# Design review: an antibody Fv against an Acetobacteraceae OmpA family protein

The starting design was an antibody Fv modelled against a mostly helical patch of an OmpA family protein from Acetobacteraceae. All structures and outcomes here were computed predictions, not measured results.

Target sequence: MRRLSCLVGFCLLSGCATFDGAPDTVGRKYVVFFTKGSASITGSGTGVVSHAAIAAKRSADYSVLVEGYAAANGDHDSEVLLSHARTEAVAAALRADGVEGSRIHEDPRPPSNEDRGVAARRVEIGFVSP

Starting design: VH: EVQLVESGGGLVQPGGSLRLSCAASGFTFSDVTMNWVRQAPGKGLEWVGEIGTKSNSYTTHYAESVKGRFTISRDDSKNSLYLQMNSLKTEDTAVYYCARRLTYEFTGVSLYWFMGPWGQGTTVTVSS VL: DIVMTQTPLSLSVTPGQPASISCKSSQSLLAPFGMIYLNWVLQKPGQSPQRLIYYASNRDSGVPDRFSGSGSGTDFTLKISRVEAEDVGVYYCMQSRELATFGQGTKLEIK

This is the structural model for those sequences.
């Protein structure tokens, strides 16, 4: 559930709407998926960042946590680099969309096989209350 | 799964020549800048030089201590890196390692990662 | 040409005691977006070097939490909170902001 953007739900879906500051911004996550070996934000990922930036500006009291992920495959150092690159790509896109850099906390995670397949190639954007 | 295996070391007299090889596996060799690094007995690691990819026209750079005497080349079809060492000096005595440099570029900015040696290397001894 | 200077060059430590190694770079290792291109590697006797710390403070996989890295700009420190017998070897700092350069190494021995 939280790995899937419930915000794909259109304005007609009440519980997932970004409506008036959302009932539970603390539990809300925006997820950008990446193709193998890439840290480029393309396609639907651009829209995810744009929506996350809107939510961040409407929730000005919250810090924005940007967590990057990569698989623990046979090329460990390449996956370490990807985790950092994905995190920075999303953080830079949030800043370009008007989120103050001082609110953005980057957390590139060590490569891990806890998530399998495409789920391991992602960046999660969450909100942390003071 | 990433492997870099150096070979071709040996004993050579000053002024002599030697050719080292590095066999690579576990990654797409042609996409990666390759490096030679050496370690003299009882000393630290020293960068020797690098060679870029085909998209960089295989551009080479060398440490001043070896410039003009050493030549780096690669054969992407064989996943192999080479170091031709000419006019060898006693201070070239070292264990030689190959290493790779990973680069990711986005938004006009490069992030890069230099991987240090992790095999046993190959030993070159330059002695009279 | 970024020069890396380590101190001390040799260190004898009683097991269970802390150890601290300093590394200074001739130029800032801070890159755009806040990356710090400083690594710590350990070369155990008879082995090839292995990475302990990347980007100044991140422990590599499998490295015990008694190892920690810190520092900014040009001044960096590796700390071992409690030295164990398996920690013997030569510790190097290495910069990767441009063409790699290495510190002289710090030999850690057990008293």
């Amino acid at each position: 559930m939280r790995r899937l953007s419930c915000l794909v739900g259109f304005c007609l879906l009440s519980g997932c709407a970004t409506f008036d500051g959302a009932p539970d911004t603390v539990g809300r996550k925006y997820v950008v998926f990446f193709t193998k070996g890439s840290a480029s934000i393309t396609g639907s990922g651009t829209g995810v960042v744009s929506h996350a930036a809107i939510a961040a500006k409407r929730s000005a009291d919250y810090s924005v946590l940007v967590e990057g992920y990569a698989a623990a495959n046979g090329d460990h150092d390449s996956e370490v680099l990807l985790s950092h690159a994905r995190t920075e790509a999303v953080a830079a896109a949030l800043r370009a969309d008007g989120v103050e850099g001082s609110r953005i906390h980057e957390d590139p995670r060590p490569p891990s096989n806890e998530d399998r397949g495409v789920a391991a190639r992602r960046v999660e954007i969450g909100f942390v209350s003071p | 799964e990433v492997q870099l295996v150096e070979s071709g070391g040996g004993l050579v007299q000053p002024g002599g020549s030697l050719r080292l090889s590095c066999a690579a596996s576990g990654f797409t060799f042609s996409d990666v800048t390759m490096n030679w690094v050496r370690q003299a007995p009882g000393k630290g690691l020293e960068w020797v030089g690098e060679i870029g990819t085909k998209s960089n026209s295989y551009t080479t750079h060398y440490a001043e201590s070896v410039k003009g005497r050493f030549t780096i080349s690669r054969d992407d079809s064989k996943n192999s890196l080479y170091l031709q060492m000419n006019s060898l000096k006693t201070e070239d005595t070292a264990v030689y390692y190959c290493a790779r440099r990973l680069t990711y570029e986005f938004t006009g900015v490069s992030l890069y990662w230099f991987m240090g040696p992790w095999g046993q290397g190959t030993t070159v001894t330059v002695s009279s | 040409d970024i020069v890396m200077t380590q101190t001390p060059l040799s260190l004898s430590v009683t097991p269970g005691q802390p150890a601290s190694i300093s590394c200074k770079s001739s130029q800032s290792l801070l890159a755009p977006f806040g990356m710090i291109y400083l690594n710590w590697v350990l070369q155990k006797p008879g082995q090839s070097p292995q990475r302990l710390i990347y980007y100044a403070s991140n422990r590599d996989s499998g490295v015990p939490d008694r190892f920690s890295g810190s520092g900014s700009g040009t001044d960096f420190t590796l700390k071992i909170s409690r030295v164990e017998a398996e920690d013997v070897g030569v510790y190097y700092c290495m910069q990767s902001r441009e063409l790699a350069t290495f510190g002289q190494g710090t030999k850690l021995e057990i008293k």

Residues are numbered sequentially along each chain, without an antibody numbering scheme, and binder residues are marked heavy or light.

CDR-H3 ran along the target helix. At one end, heavy L102, W113 and M115 gathered around target D77, while heavy R100 formed a salt bridge with target D75. Farther along, heavy Y104, F106 and L111 covered the stretch from target L81 to A89, with the tyrosine also reaching target A39 in a neighbouring loop. Light R51 paired with target D77, and CDR-L1 and CDR-L2 met target H76, H84 and E88.

## 1. Heavy F106V

Heavy F106V was favored by the calculation and became the running best. The phenylalanine in CDR-H3 had rested against target E88 and A89; valine kept both contacts and added target A85. Alanines leave a helix surface shallow, and a compact, branched side chain probably fitted it more easily than a ring.

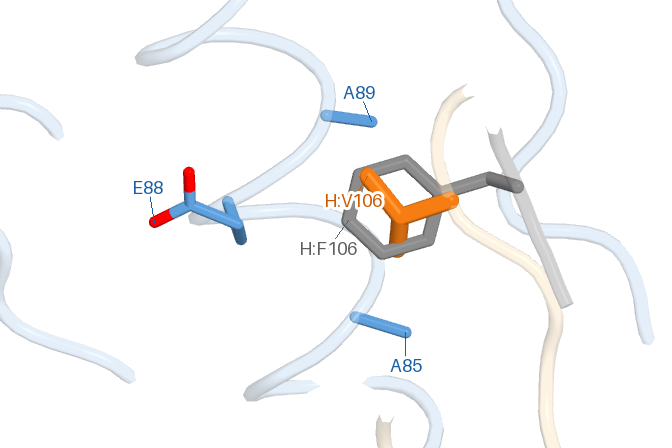
Heavy F106V beside target A85, E88 and A89, with the old side chain gray, the new one orange and target residues blue. In every panel, a dashed line is a polar contact in that particular model; the text follows the consensus of the predictions, so the two can differ.

## 2. Heavy Y112M and M115G

Together, heavy Y112M and M115G were expected to help greatly, and both were carried forward. Neither old CDR-H3 residue held a steady target contact in the running best. The new methionine only grazed target L81, and the glycine made no lasting contact. Nearby, heavy L111 gained target H84 and heavy W113 gained a hydrogen bond to target D77, while light Y54 lost target H84. The benefit may have come indirectly, from how the loop settled.

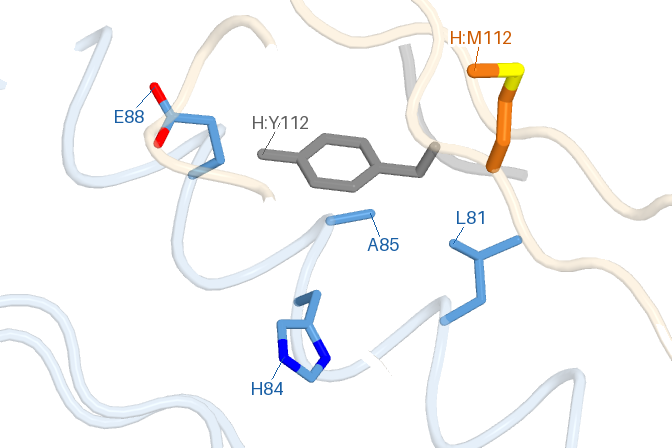
Heavy Y112M with target L81, H84, A85 and E88.

## 3. Heavy G116K and light F33D

Heavy G116K with light F33D was strongly disfavored by the calculation, and neither was kept. Heavy K116 made a backbone hydrogen bond to target D77, which the glycine had only brushed. Light D33 largely gave up the ring's contact with target E88, and heavy Y104 left target S38 and A39. Placing an acid near a glutamate was a plausible cost, although the edits were not separated.

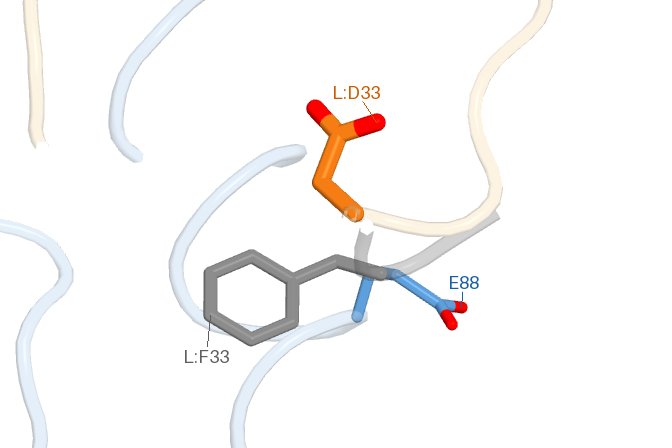
Light F33D near target E88, with the old binder laid onto the new pose.

## 4. Heavy L102W and light D60S

Heavy L102W with light D60S was expected to hurt badly, so the running best stood. The leucine had lain against target D77 and S78. Light D60 had hydrogen-bonded to target H76 while sitting near the like charge of target D77. The variant could not be placed reliably, so its contacts were unknown. Crowding by tryptophan was one possible cause.

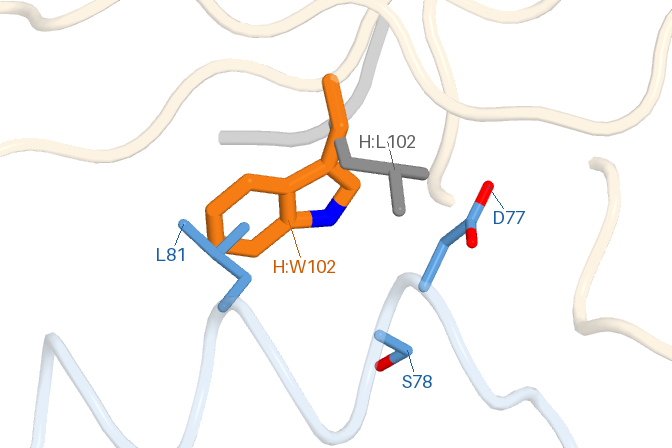
Heavy L102W with target D77, S78 and L81, the variant laid onto the earlier design's pose.

## 5. Heavy M112Y

Heavy M112Y made no appreciable difference in the calculation, and methionine stayed. Both side chains only skimmed target L81. Because this edit undid half of step 2 without losing the benefit, it pointed to heavy M115G as the source of that gain, perhaps through the extra room or backbone freedom that glycine allows.

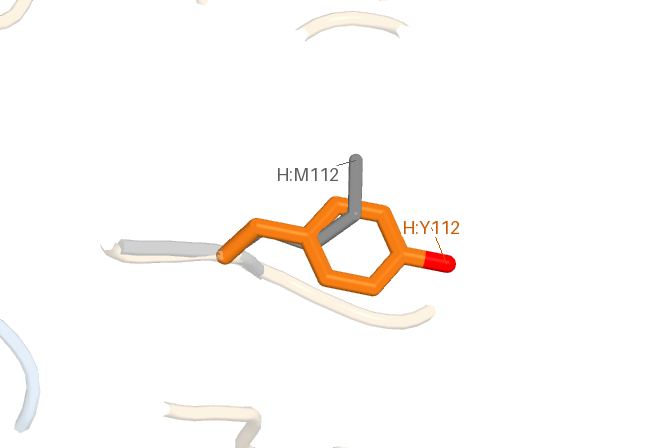
Heavy M112Y, with no target residue close enough to be drawn.

## 6. Heavy Y104P

Heavy Y104P was strongly disfavored by the calculation and was dropped. Tyrosine had spanned target S38 and A39 in the loop and L81, L82 and A85 in the helix, with a hydrogen bond to the target A39 backbone. No dependable pose emerged with proline. Besides removing that reach, proline restricts the backbone and may have distorted CDR-H3.

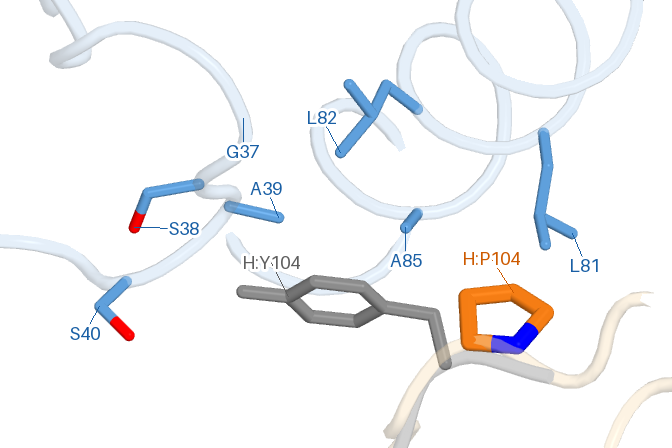
Heavy Y104P laid onto the earlier design's pose, with target G37 through S40, L81, L82 and A85.

## 7. Heavy L102H

On its own, heavy L102H was expected to hurt severely, and leucine was retained. Its contacts with target D77 and S78 gave way to an uncertain pose. Although both target residues are polar, a polar ring was no substitute, which suggested that leucine's shape and nonpolar surface mattered here.

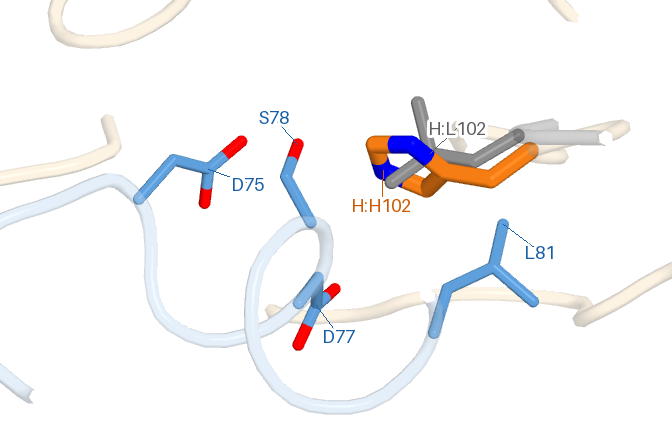
Heavy L102H with target D75, D77, S78 and L81.

## 8. Heavy L111V and light Y55L

The pair heavy L111V and light Y55L was heavily disfavored by the calculation and set aside. Heavy L111 had pressed against target H84 and A85, whereas the shorter valine scarcely reached target L81 and A85. Light L55 still met target H84. Heavy Y104 traded target S38 and A39 for a hydrogen bond to target S78, and heavy G116 and light Y54 also gained contacts. Lost reach at heavy 111 may have shifted the loop, but either edit could have been responsible.

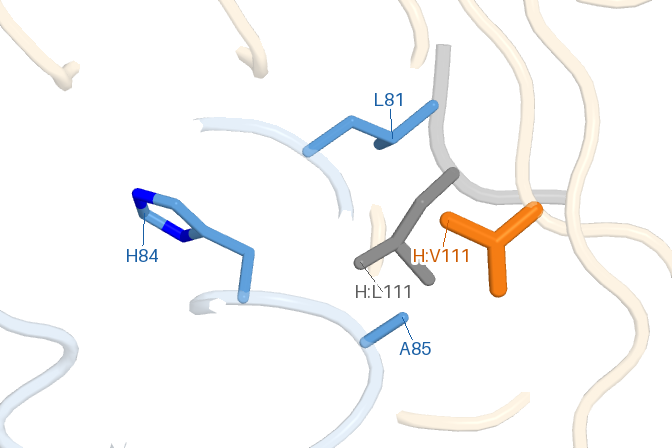
Heavy L111V beside target L81, H84 and A85.

## 9. Heavy P117S

Heavy P117S was expected neither to help nor to hurt, and was not adopted. Proline, at the end of CDR-H3, had made only glancing contact with target D77. Serine hydrogen-bonded to it through both backbone and side chain. Those bonds may simply have repaid the cost of taking polar groups out of water.

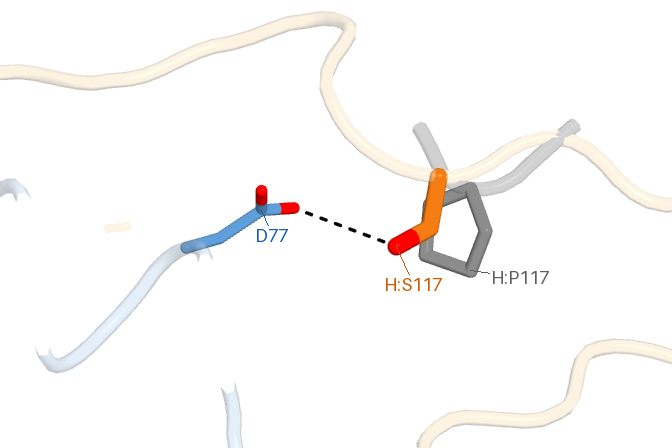
Heavy P117S next to target D77.

## 10. Light F33M

Light F33M was disfavored by a wide margin in the calculation, so phenylalanine remained in CDR-L1. Methionine still lay against target E88, and light Y54 gained target H84, so the contacts did not explain the loss. A flat, rigid ring may have covered the glutamate's carbon chain better than a flexible side chain did.

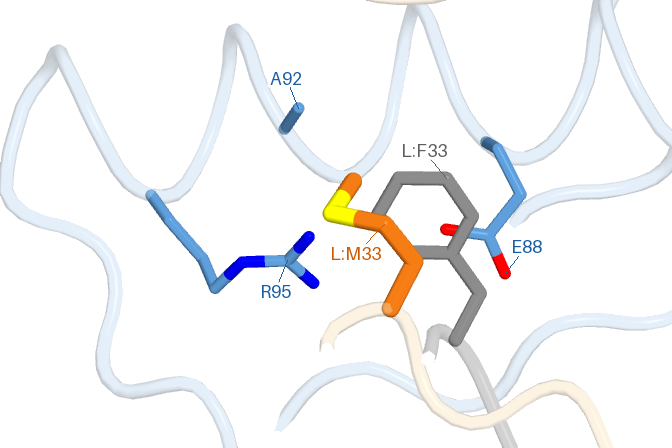
Light F33M with target E88, A92 and R95.

## 11. Heavy V106F

Heavy V106F, the reverse of step 1, was expected to hurt greatly and was not kept. Phenylalanine touched target A85, E88 and A89 just as valine had, but heavy L111 lost target H84. The larger side chain apparently fitted only at some cost to the rest of the loop.

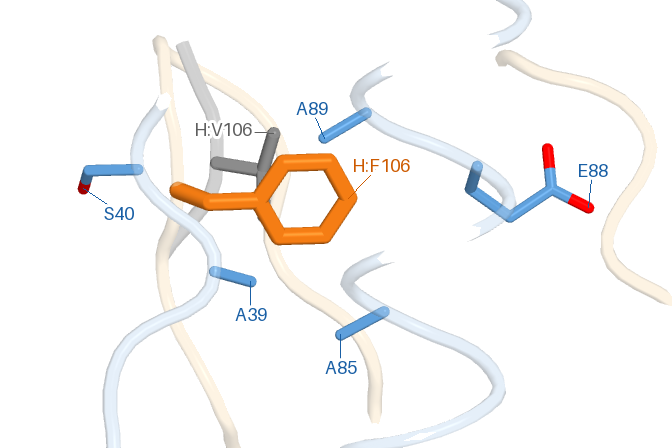
Heavy V106F with target A39, S40, A85, E88 and A89, the old binder laid onto the new pose.

## 12. Heavy V106Y

Heavy V106Y was sharply disfavored by the calculation, leaving valine in place. Tyrosine kept target E88 and A89, reached target A92 and hydrogen-bonded to the target A89 backbone. However, it left target A85, while heavy L111 lost target H84 and heavy Y104 lost target S38. Both aromatic residues thus disturbed the same neighbour, consistent with excess bulk at this position.

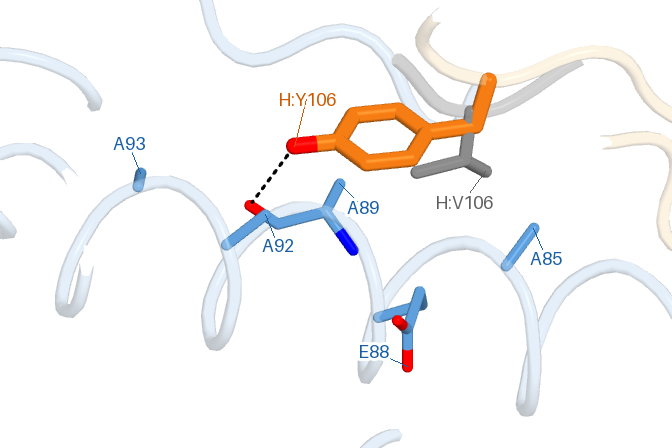
Heavy V106Y along target A85, E88, A89, A92 and A93.

## 13. Heavy L102V

Heavy L102V was expected to hurt a great deal, and the running best was unchanged. With valine replacing the leucine that had met target D77 and S78, the complex could not be modelled with confidence. Nonpolar character alone seemed insufficient; leucine's extra length and more distant branch point probably mattered too.

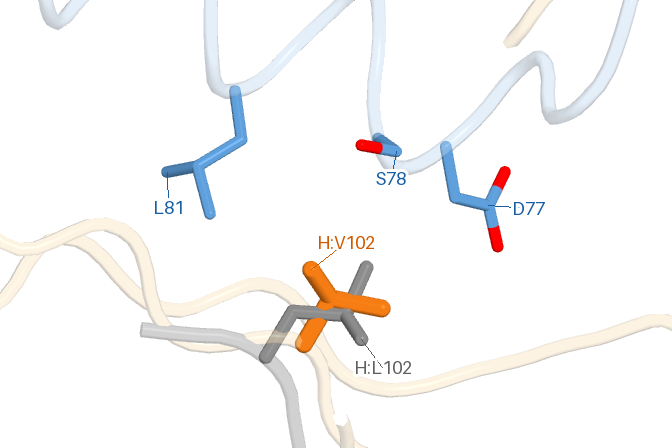
Heavy L102V laid onto the earlier design's pose beside target D77, S78 and L81.

## 14. Heavy W113L

Heavy W113L was favored by the calculation and entered the running best. Leucine kept tryptophan's contacts with target D77 and V80 but could not make its hydrogen bond to the aspartate. Light D60 also lost its hydrogen bond to target H76, and heavy Y104 lost target S38. These losses did not explain the gain, though a smaller side chain may have sat against the helix with less strain.

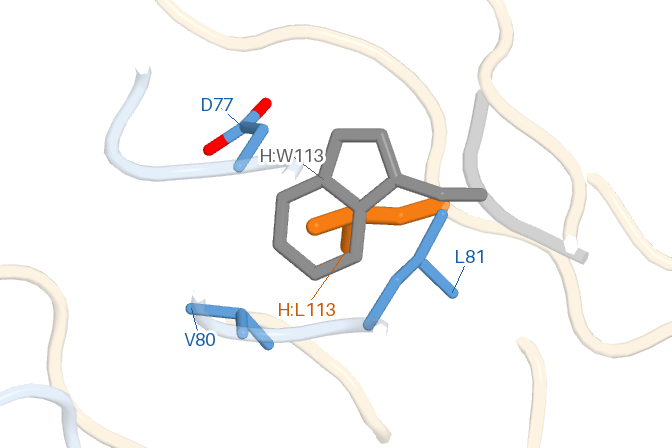
Heavy W113L with target D77, V80 and L81.

## 15. Heavy T33F

Heavy T33F left the prediction essentially unchanged and was not carried forward. Neither threonine nor phenylalanine at this CDR-H1 position held a steady contact with the target, so the added nonpolar surface presumably had nothing to cover.

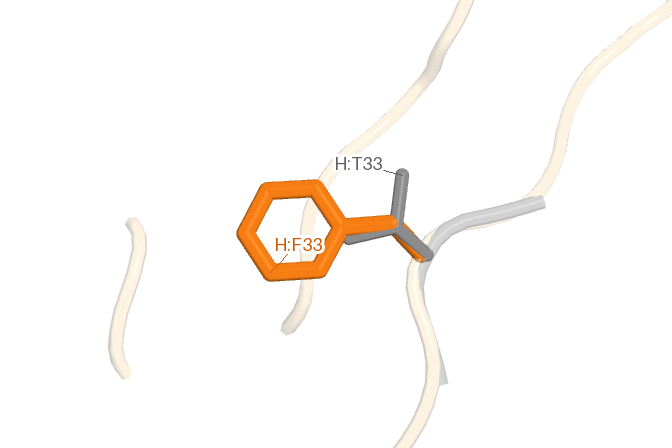
Heavy T33F, with no target residue near enough to be shown.

## 16. Heavy Y104V and light S61H

Combined, heavy Y104V and light S61H came out about level in the calculation, and neither was adopted. Valine lost target L82 and A39, including the backbone hydrogen bond, but kept target A85 and picked up L81. Light H61 settled against target H76, which serine had only brushed. Either the tyrosine's reach to the target loop was dispensable or the histidine made up for its loss.

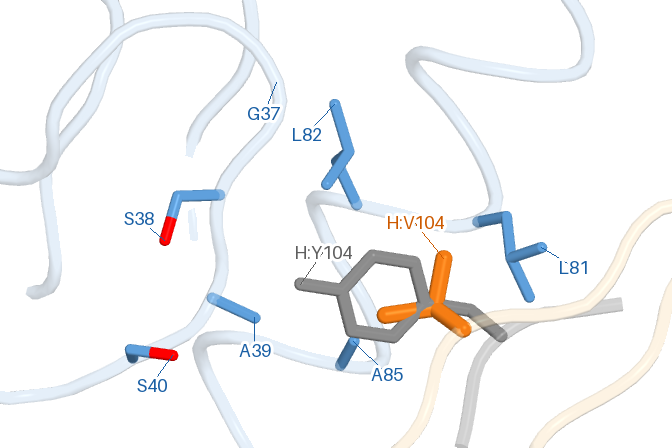
Heavy Y104V with target G37 through S40, L81, L82 and A85.

## 17. Heavy V106I and light S61P

Heavy V106I with light S61P was expected to have little net effect, so the running best stood. Isoleucine kept target A85 and A89 but lost E88. Light P61 made fuller contact with target H76 than serine had, light Y54 also reached that histidine, and light Y55 gained target V80. The result fitted a preference for branched aliphatic residues at heavy 106, although the edits could have offset each other.

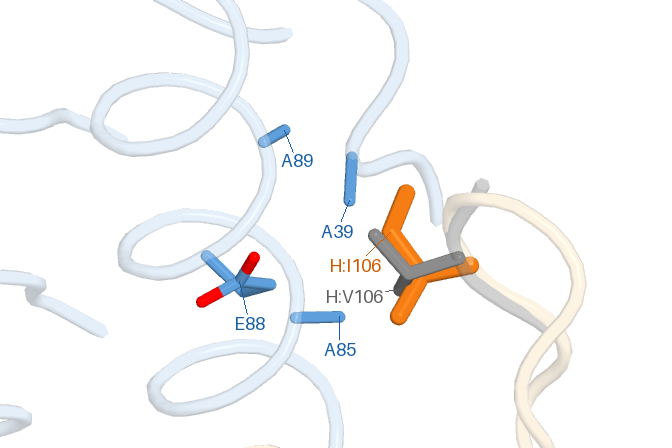
Heavy V106I beside target A39, A85, E88 and A89.

## The final design and what the target wants

The best design overall came from step 14 and carried heavy F106V, Y112M, W113L and M115G, with the light chain unchanged. The calculation strongly favored it over the start, and its interface was predicted with confidence.

Final design: VH: EVQLVESGGGLVQPGGSLRLSCAASGFTFSDVTMNWVRQAPGKGLEWVGEIGTKSNSYTTHYAESVKGRFTISRDDSKNSLYLQMNSLKTEDTAVYYCARRLTYEVTGVSLMLFGGPWGQGTTVTVSS VL: DIVMTQTPLSLSVTPGQPASISCKSSQSLLAPFGMIYLNWVLQKPGQSPQRLIYYASNRDSGVPDRFSGSGSGTDFTLKISRVEAEDVGVYYCMQSRELATFGQGTKLEIK

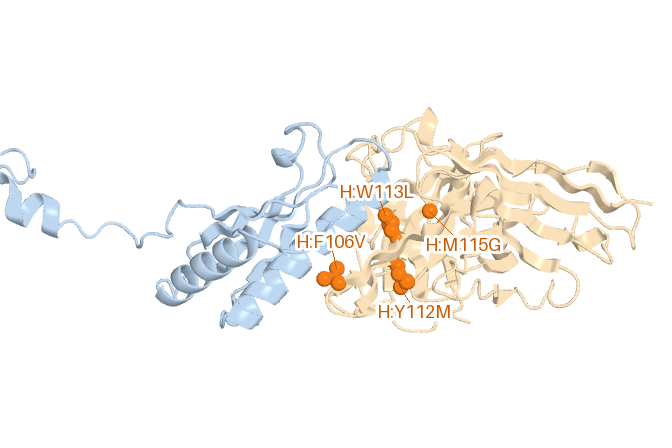
The whole final complex, with the target pale blue, the binder pale orange and side chains that differ from the start as orange spheres.

The predictions favored aliphatic CDR-H3 side chains sized to the target helix. Leucine was the only residue tried at heavy 102 that gave a reliable pose against target D77 and S78. Leucine also suited heavy 113 over target D77 and V80, and valine, or possibly isoleucine, suited heavy 106 over target A85 and A89. Glycine was preferred at heavy 115 despite making no steady contact. Leucine at heavy 111, over target H84 and A85, was supported only by a paired edit.

Around this core, the predictions favored keeping the ring of light F33 against target E88. The salt bridges from heavy R100 to target D75 and from light R51 to target D77 were present in both the starting and final designs, but were never varied. Heavy 104 accommodated tyrosine, or valine alongside light S61H, and heavy 33, 112 and 117 were indifferent to the alternatives tried.

The predictions argued against aromatic residues at heavy 106, proline at heavy 104, and replacing heavy L102 or light F33. On this surface, they appeared to reward side-chain fit more than added hydrogen bonds.